The surface this binder covers lies on a SAM-dependent methyltransferase from Alteribacter. It takes in parts of two helices, the start of a strand and the neighbouring loops, where a tryptophan and a leucine sit among lysines and arginines. The binder is a 76-residue minibinder with three helices.

Target sequence: MRHYEQLLESYNNHAGDREKMTLTGWKENERIRFLERLNKGARLLDLGAGTGEHGAFFLRNGVDVTCGDFSPAMVSACRKKWLKAEVVDFYSLKTDRPFDAVWSMNALLHVPKADLGLALENIRGVLVSDGLFYLGLYGGEDSEGVWDSDPYEPKRFFSFHTETGIREAVQPYFDVLEYRYTALEKGPDYHALMLRKREES

Starting binder: DDDEDDEEVLERLRRALRRAEKFAKNKGVKSNPKDNIAAARFFLRAFREDPEELRRPVKDFIERMEESLDEEEEED

Computed backbone of the complex, before any changes:
């Protein structure tokens, strides 16, 4: 709760800096792989969209994208690109019309591990049957906390997951279709999961 | 009111695309429609292959694109 308010302030303060960031090659490969599983015109939620870089990619490839971010400054940046964008948060995520897919890269790493189950349940709840979910977040040792060296102000909360830990966390809600681990030379290791919604009954 | 036929949808899409292309040539604007322009071209190529599946997404896309265009023109 305290971390949520600080996180919101951090991203609002740094929306301009986020706009200038460039996409690395491995992240491009992840979104291409996910796109290959989608039908033309699929409804996709880009959850934790930031300035909309991935949402724009999906849109120009024939996906019906909604960008969701908890930061009004990020939503504004998405709208300047003519992206459909709404202020959303992980804890109260709802929709009247389910999505075929959710894309969430580097957003759920800001959710405390105690709250991750609720966020995942909410994401499952906005998906159609057999809906797809891309989850990208930091790996390494099992830890969480405010990152002391974060250049953002206020400093952001991060969670880090072991492979076993993240697989166990998603298992009640999703089947794992694909898993990739990337050992980065700079920065934390990375888990990329391509998930499919479990049927409730 | 939902009975636009396929040709009417495509004509509306072409019209929205041309408006967006004209807007994109205007230097000094605060917003950038380049990804919408690419999406419109994608849908123009794809729509006839599967109009039943694409009708709703394309109509929603056109409406949002028109809203964005209308908003930009009001700011003139």
């Amino acid at each position: 709760m305290r971390h949520y308010e600080q996180l919101l302030e951090s991203y609002n303060n740094h929306a301009g800096d986020r706009e200038k960031m460039t996409l690395t090659g491995w992240k491009e490969n992840e979104r291409i792989r996910f796109l290959e599983r989608l039908n033309k015109g699929a409804r996709l939620l880009d959850l934790g969209a930031g300035t909309g870089e991935h949402g724009a990619f999906f849109l120009r490839n024939g996906v019906d994208v909604t960008c969701g971010d908890f930061s009004p400054a990020m939503v504004s940046a998405c709208r300047k690109k003519w992206l459909k964008a709404e202020v959303v948060d992980f804890y109260s995520l709802k929709t009247d019309r389910p999505f075929d897919a959710v894309w969430s890269m580097n957003a759920l790493l800001h959710v405390p591990k105690a709250d991750l189950g609720l966020a995942l349940e909410n994401i499952r709840g906005v998906l159609v049957s057999d809906g797809l979910f891309y989850l990208g977040l930091y790996g390494g040792e099992d830890s969480e906390g405010v990152w002391d060296s974060d250049p953002y102000e206020p400093k952001r909360f991060f969670s880090f997951h072991t492979e076993t830990g993240i697989r166990e966390a998603v298992q009640p809600y999703f089947d794992v279709l694909e898993y990739r681990y990337t050992a980065l030379e700079k920065g934390p290791d990375y888990h990329a999961l391509m998930l499919r919604k479990r049927e409730e009954s | 009111d939902d009975d636009e036929d396929d040709e009417e949808v495509l004509e509306r899409l072409r019209r929205a695309l041309r408006r967006a292309e004209k807007f994109a040539k205007n230097k000094g604007v605060k917003s950038n429609p380049k990804d919408n322009i690419a999406a419109a071209r994608f849908f123009l190529r794809a729509f006839r292959e599967d109009p039943e599946e694409l009708r709703r997404p394309v109509k929603d896309f056109i409406e949002r694109m028109e809203e964005s265009l209308d908003e930009e023109e009001e700011e003139d």

Nothing here is measured: every structure and every effect on binding is a model's prediction. Each mutant is built on the working design, the best so far, and compared with it.

We begin with S68N, in the binder's third helix, where the serine rests against the target's W82. The substitution leaves a stronger predicted binder and enters the working design. Asparagine touches the same tryptophan, while the binder's A46 reaches target K40 and its S31 loses a hydrogen bond to W82. The larger side chain may fit the ring better, though the contacts don't settle this.

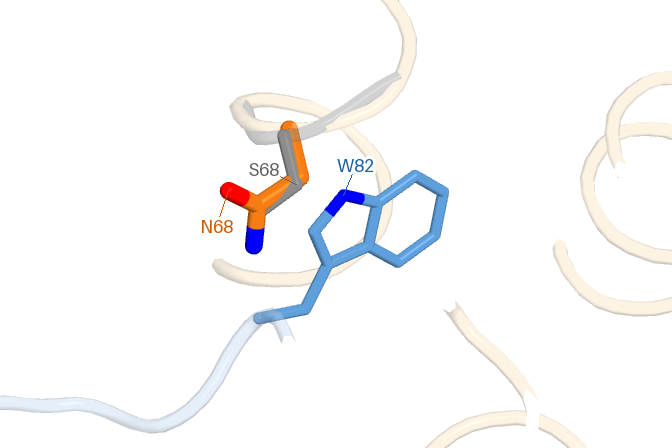
S68N beside target W82, with the old side chain in gray, the new one in orange and the target in blue. Each close-up shows one of several predicted models, with close polar atoms joined by dashes; the text goes by what most predictions agree on, which may be fewer bonds.

L54Y replaces a third-helix leucine that lies against target K40. Once it is made, the binder is expected to grip about as tightly as before, so leucine stays. Tyrosine keeps the contact, and binder D50 gains a salt bridge to K40, but F42 and A46 lose touch with that lysine. The changes may cancel.

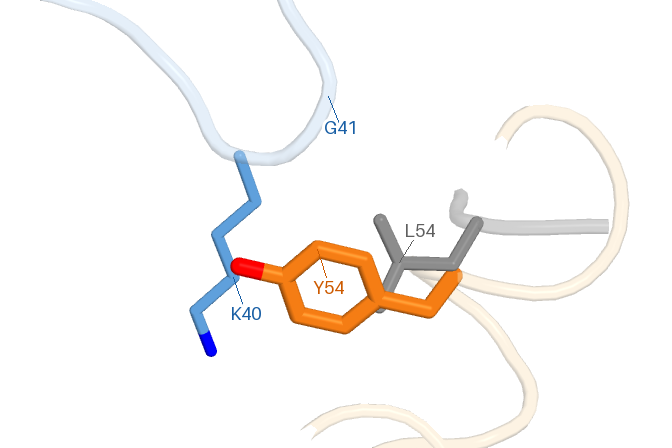
L54Y with target K40 and G41.

A46V enlarges a second-helix alanine that also touches target K40. Predicted affinity is similar, and the substitution is dropped. Valine meets the same lysine, apparently gaining little from its extra carbons.

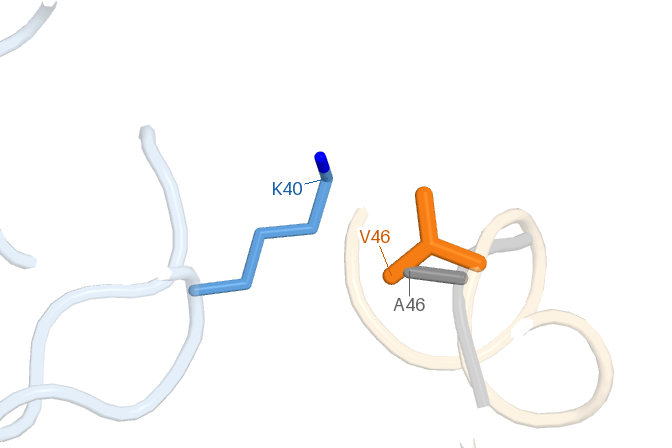
A46V with target K40.

Next come N36A and F43Y, both in the second helix. N36 touches target W82 and hydrogen-bonds to its backbone, while F43 lies against target G62. From what the model says, the pair likely enhances binding, and both join the working design. A36 gives up the hydrogen bond but still touches W82. Y43 adds a hydrogen bond to the backbone of G62, and binder E72 gains one to W82. A glycine's accessible backbone is a plausible partner for tyrosine's hydroxyl, but neither substitution can be credited alone.

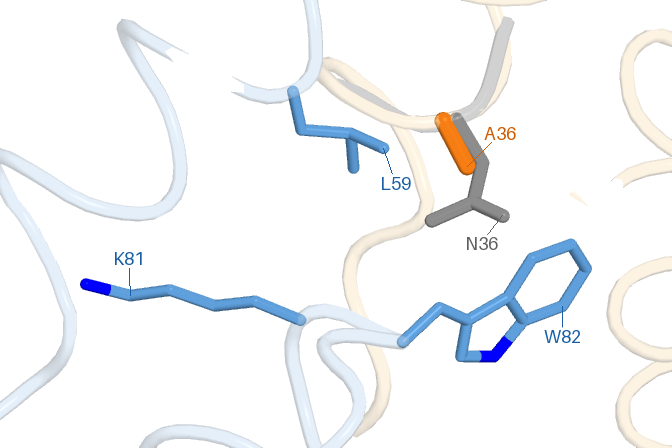
N36A with target L59, K81 and W82.

F42K swaps out a second-helix phenylalanine that spans target K40, N61 and G62. Against the target, this makes for a worse predicted binder, so F42 stays. Of those partners, lysine keeps only N61. It probably cannot replace the ring's broad surface, and its positive charge may be unwelcome near K40.

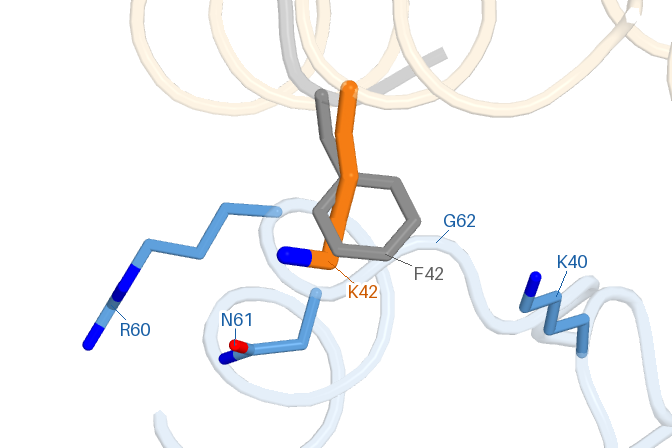
F42K with target K40, R60, N61 and G62.

K30W changes a binder loop residue that grazes target K80, and its companion P57S changes a third-helix proline resting on target G41. Together they leave a weaker binder in the prediction and are discarded. The tryptophan still only brushes K80, while the serine keeps G41 and hydrogen-bonds to its backbone. Losing proline's rigidity or exposing a large ring could each be costly.

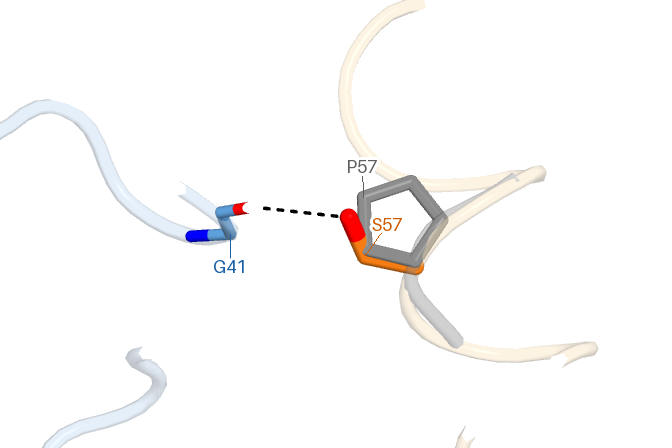
P57S with target G41.

E53A and L54Y alter neighbours in the third helix: E53 has no lasting target contact, and L54 touches target K40. With both made, the modelled grip is about as tight as the working design's, which stands. Both new residues touch K40, and the tyrosine also reaches G41. Again binder D50 pairs with K40 while F42 and A46 lose it, suggesting an exchange of contacts with no net benefit.

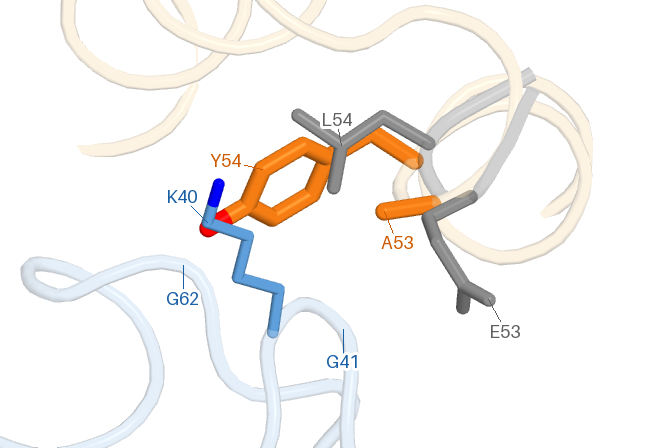
E53A and L54Y with target K40, G41 and G62.

The next mutant combines D35L and L69I. D35, in the second helix, touches target A56 and forms a salt bridge with target R60; L69, in the third, lies on W82. Predicted affinity is far lower, and neither is kept. L35 touches more of the target (A56, L59, R60 and L83) but cannot make the salt bridge. I69 stays on W82, while binder E72 loses that residue altogether. Either the lost charge pair or the disturbance around W82 could be responsible.

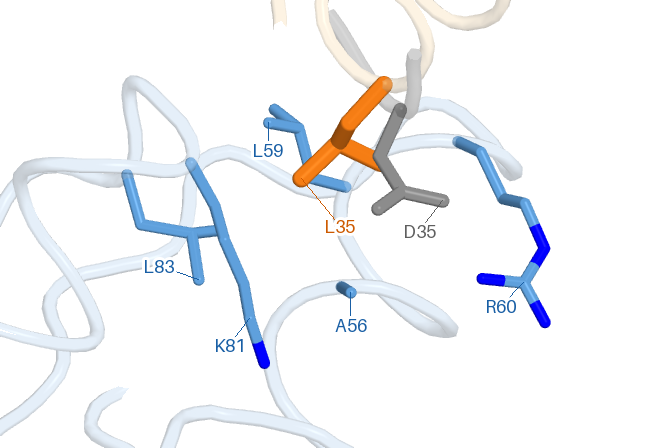
D35L with target A56, L59, R60, K81 and L83.

S31Q lengthens a loop serine that skims target K80 and W82, and A39W enlarges a second-helix alanine seated on target L59. The model says the pair likely diminishes binding greatly, so it is rejected. No reliable bound arrangement emerges, leaving no new contacts to read. Tryptophan may be too large for alanine's space, though the glutamine could contribute.

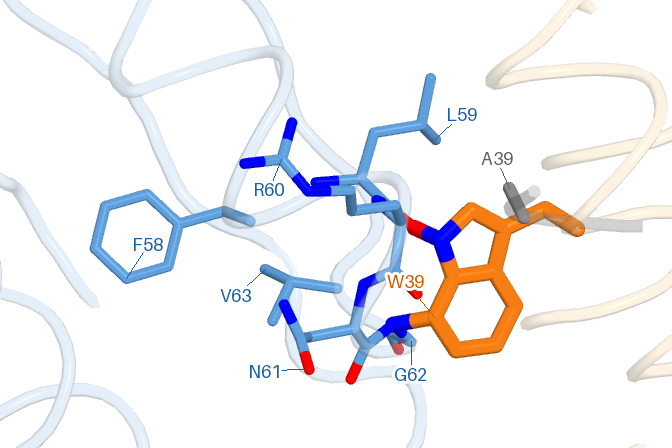
A39W with target F58, L59, R60, N61, G62 and V63.

D60N neutralizes a third-helix aspartate that forms a salt bridge with target R97 but sits near the target's negative D64. This makes for an essentially unchanged binder in the model, and D60 stays. Asparagine has only a faint contact with either residue, so it may shed an attraction and a repulsion together.

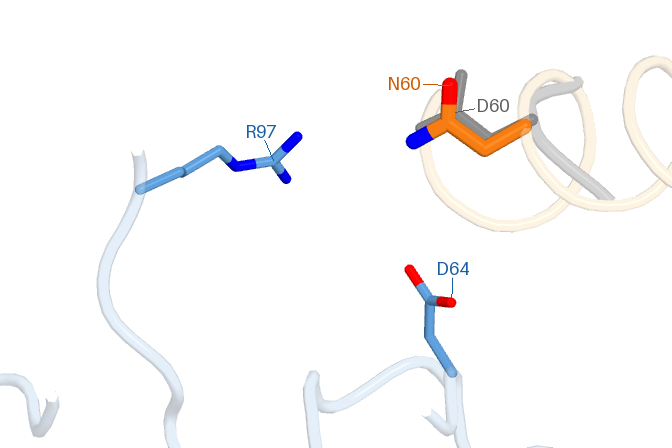
D60N with target D64 and R97.

E75D shortens a glutamate near the binder's C-terminus that makes no consistent target contact. It leaves an equally good predicted binder and is not adopted. The aspartate also stays clear of the target, which probably explains the indifference.

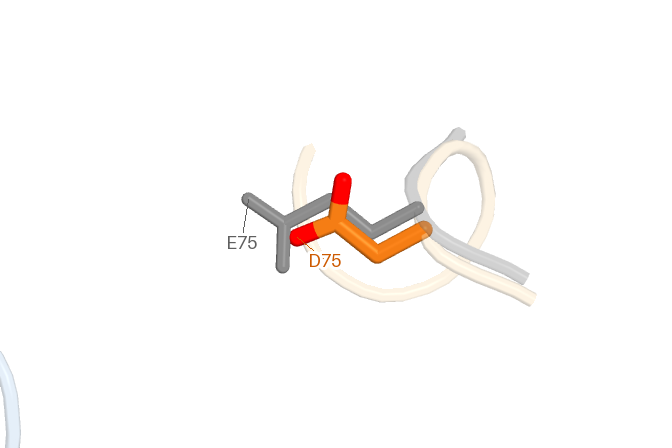
E75D, with no target residue close enough to be drawn.

A46E puts an acid in place of the alanine touching target K40. Once it is made, the expected grip is about the same, and alanine remains. Glutamate keeps the contact and adds a salt bridge to K40. Such pairs often earn little on a protein's surface, where water competes for both charges.

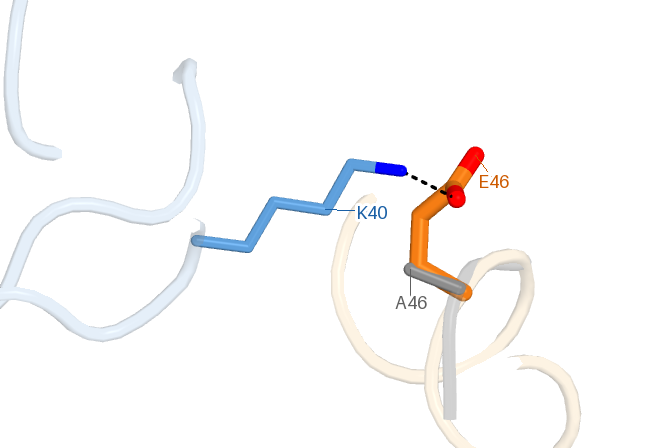
A46E with target K40.

D60E lengthens the binder aspartate lying between target R97 and D64. Computed affinity is similar, so the working design is unchanged. Glutamate preserves both the salt bridge and the nearby like charge, presumably leaving the balance where it was.

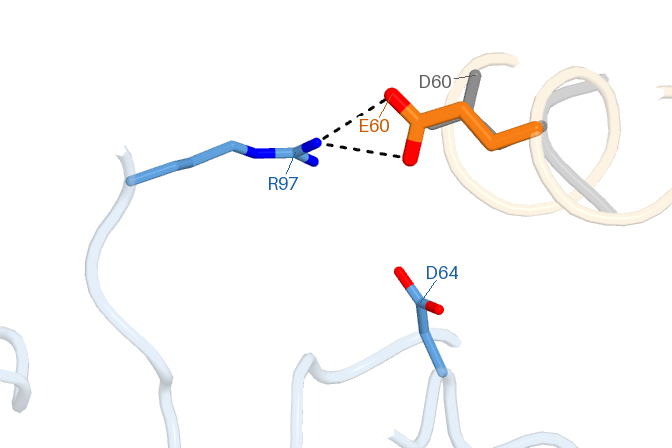
D60E with target D64 and R97.

L69E makes an acid of the third-helix leucine on target W82. According to the model, it likely has no real effect on binding, and it is set aside. Glutamate still touches the tryptophan, perhaps through the carbon portion of its side chain, so this contact seems not to require leucine.

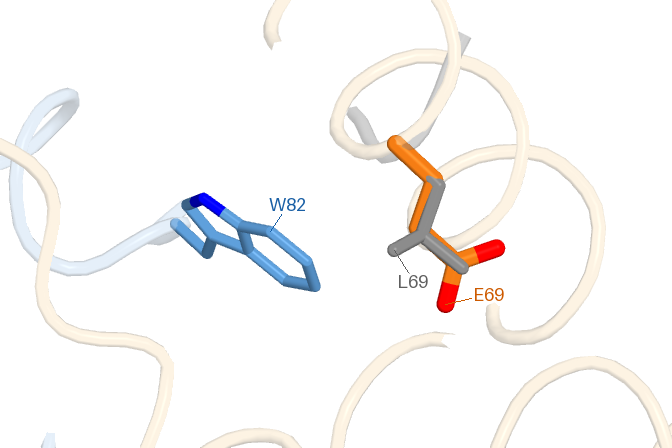
L69E with target W82.

L54Y now returns with N68A, changing the leucine on target K40 and the asparagine on target W82. The pair makes for a worse predicted binder and is dropped. Tyrosine reshuffles the K40 contacts as before, and alanine still touches W82. Since L54Y was neutral in earlier mutants, suspicion falls on the smaller side chain at 68. However, binder R56 also comes near the target's like-charged R43, and N68A is not tested alone.

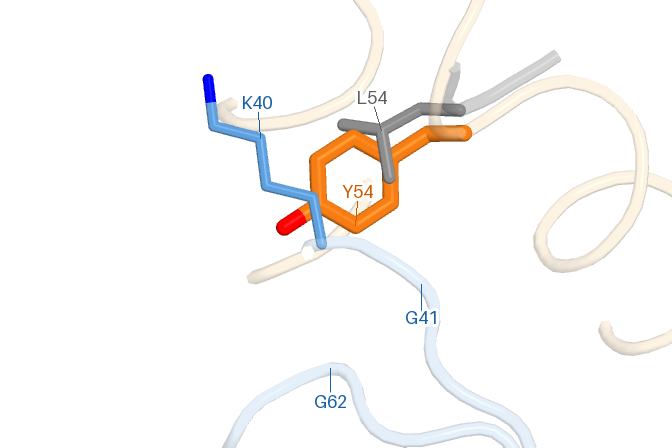
L54Y with target K40, G41 and G62.

R64D reverses the charge of a third-helix arginine that lies against the target's positive K84. It leaves a binder predicted to be equally good, so arginine stays. The aspartate forms a salt bridge with K84 but sits close to the target's own D64, apparently trading one repulsion for another.

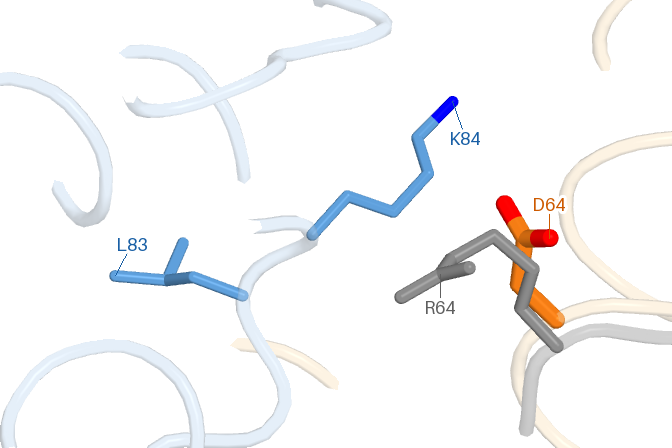
R64D with target L83 and K84.

K27G changes a loop lysine with no persistent target contact, and N68A accompanies it, trimming the asparagine on target W82. With both made, the binder is predicted to grip far more loosely, and neither is retained. The model cannot place this mutant on the target with any certainty. Glycine may loosen the loop, and alanine may cover W82 less well, but their effects cannot be separated.

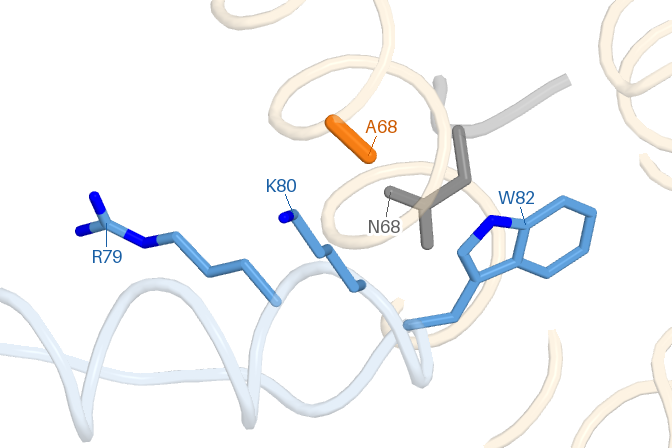
N68A, with the mutant laid onto the earlier design's pose, beside target R79, K80 and W82.

The best design overall carries N36A, F43Y and S68N. It is predicted to bind far better than the starting design, and the model is confident about its interface.

Final binder: DDDEDDEEVLERLRRALRRAEKFAKNKGVKSNPKDAIAAARFYLRAFREDPEELRRPVKDFIERMEENLDEEEEED

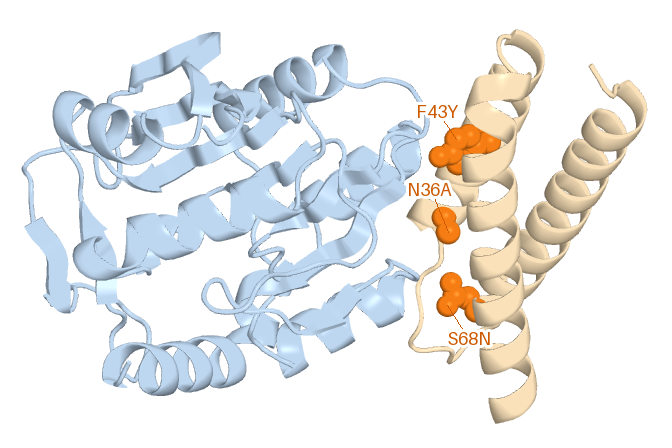
The whole final complex, with the target in pale blue, the binder in pale orange and side chains that differ from the start as orange spheres.

The predictions favor a binder that surrounds the target's W82, here with A20, F23, P33, A36, N68, L69 and E72. Those side chains need not all be hydrophobic: asparagine is preferred to serine at 68, and glutamate is tolerated at 69. In the binder's loop, N32 adds a backbone hydrogen bond to target K80.

Along the second helix, the favored design has an acid at 35 facing target R60, a small residue at 39 that shares target L59 with binder F61, and an aromatic ring at 42 across target K40, N61 and G62. Tyrosine at 43 reaches the backbone of G62, and in the third helix proline at 57 rests on G41. Of these preferences, only the one at 42 rests on a single substitution.

The predictions argue against lysine at 42, and advise caution with bulk at 39, removing the charge at 35 or shrinking 68 to alanine. Binder positions 46, 54, 60 and 64 are more forgiving, and new salt bridges to target K40 or K84 bring no predicted gain. The model favors keeping W82 enclosed and the second helix closely fitted to the target.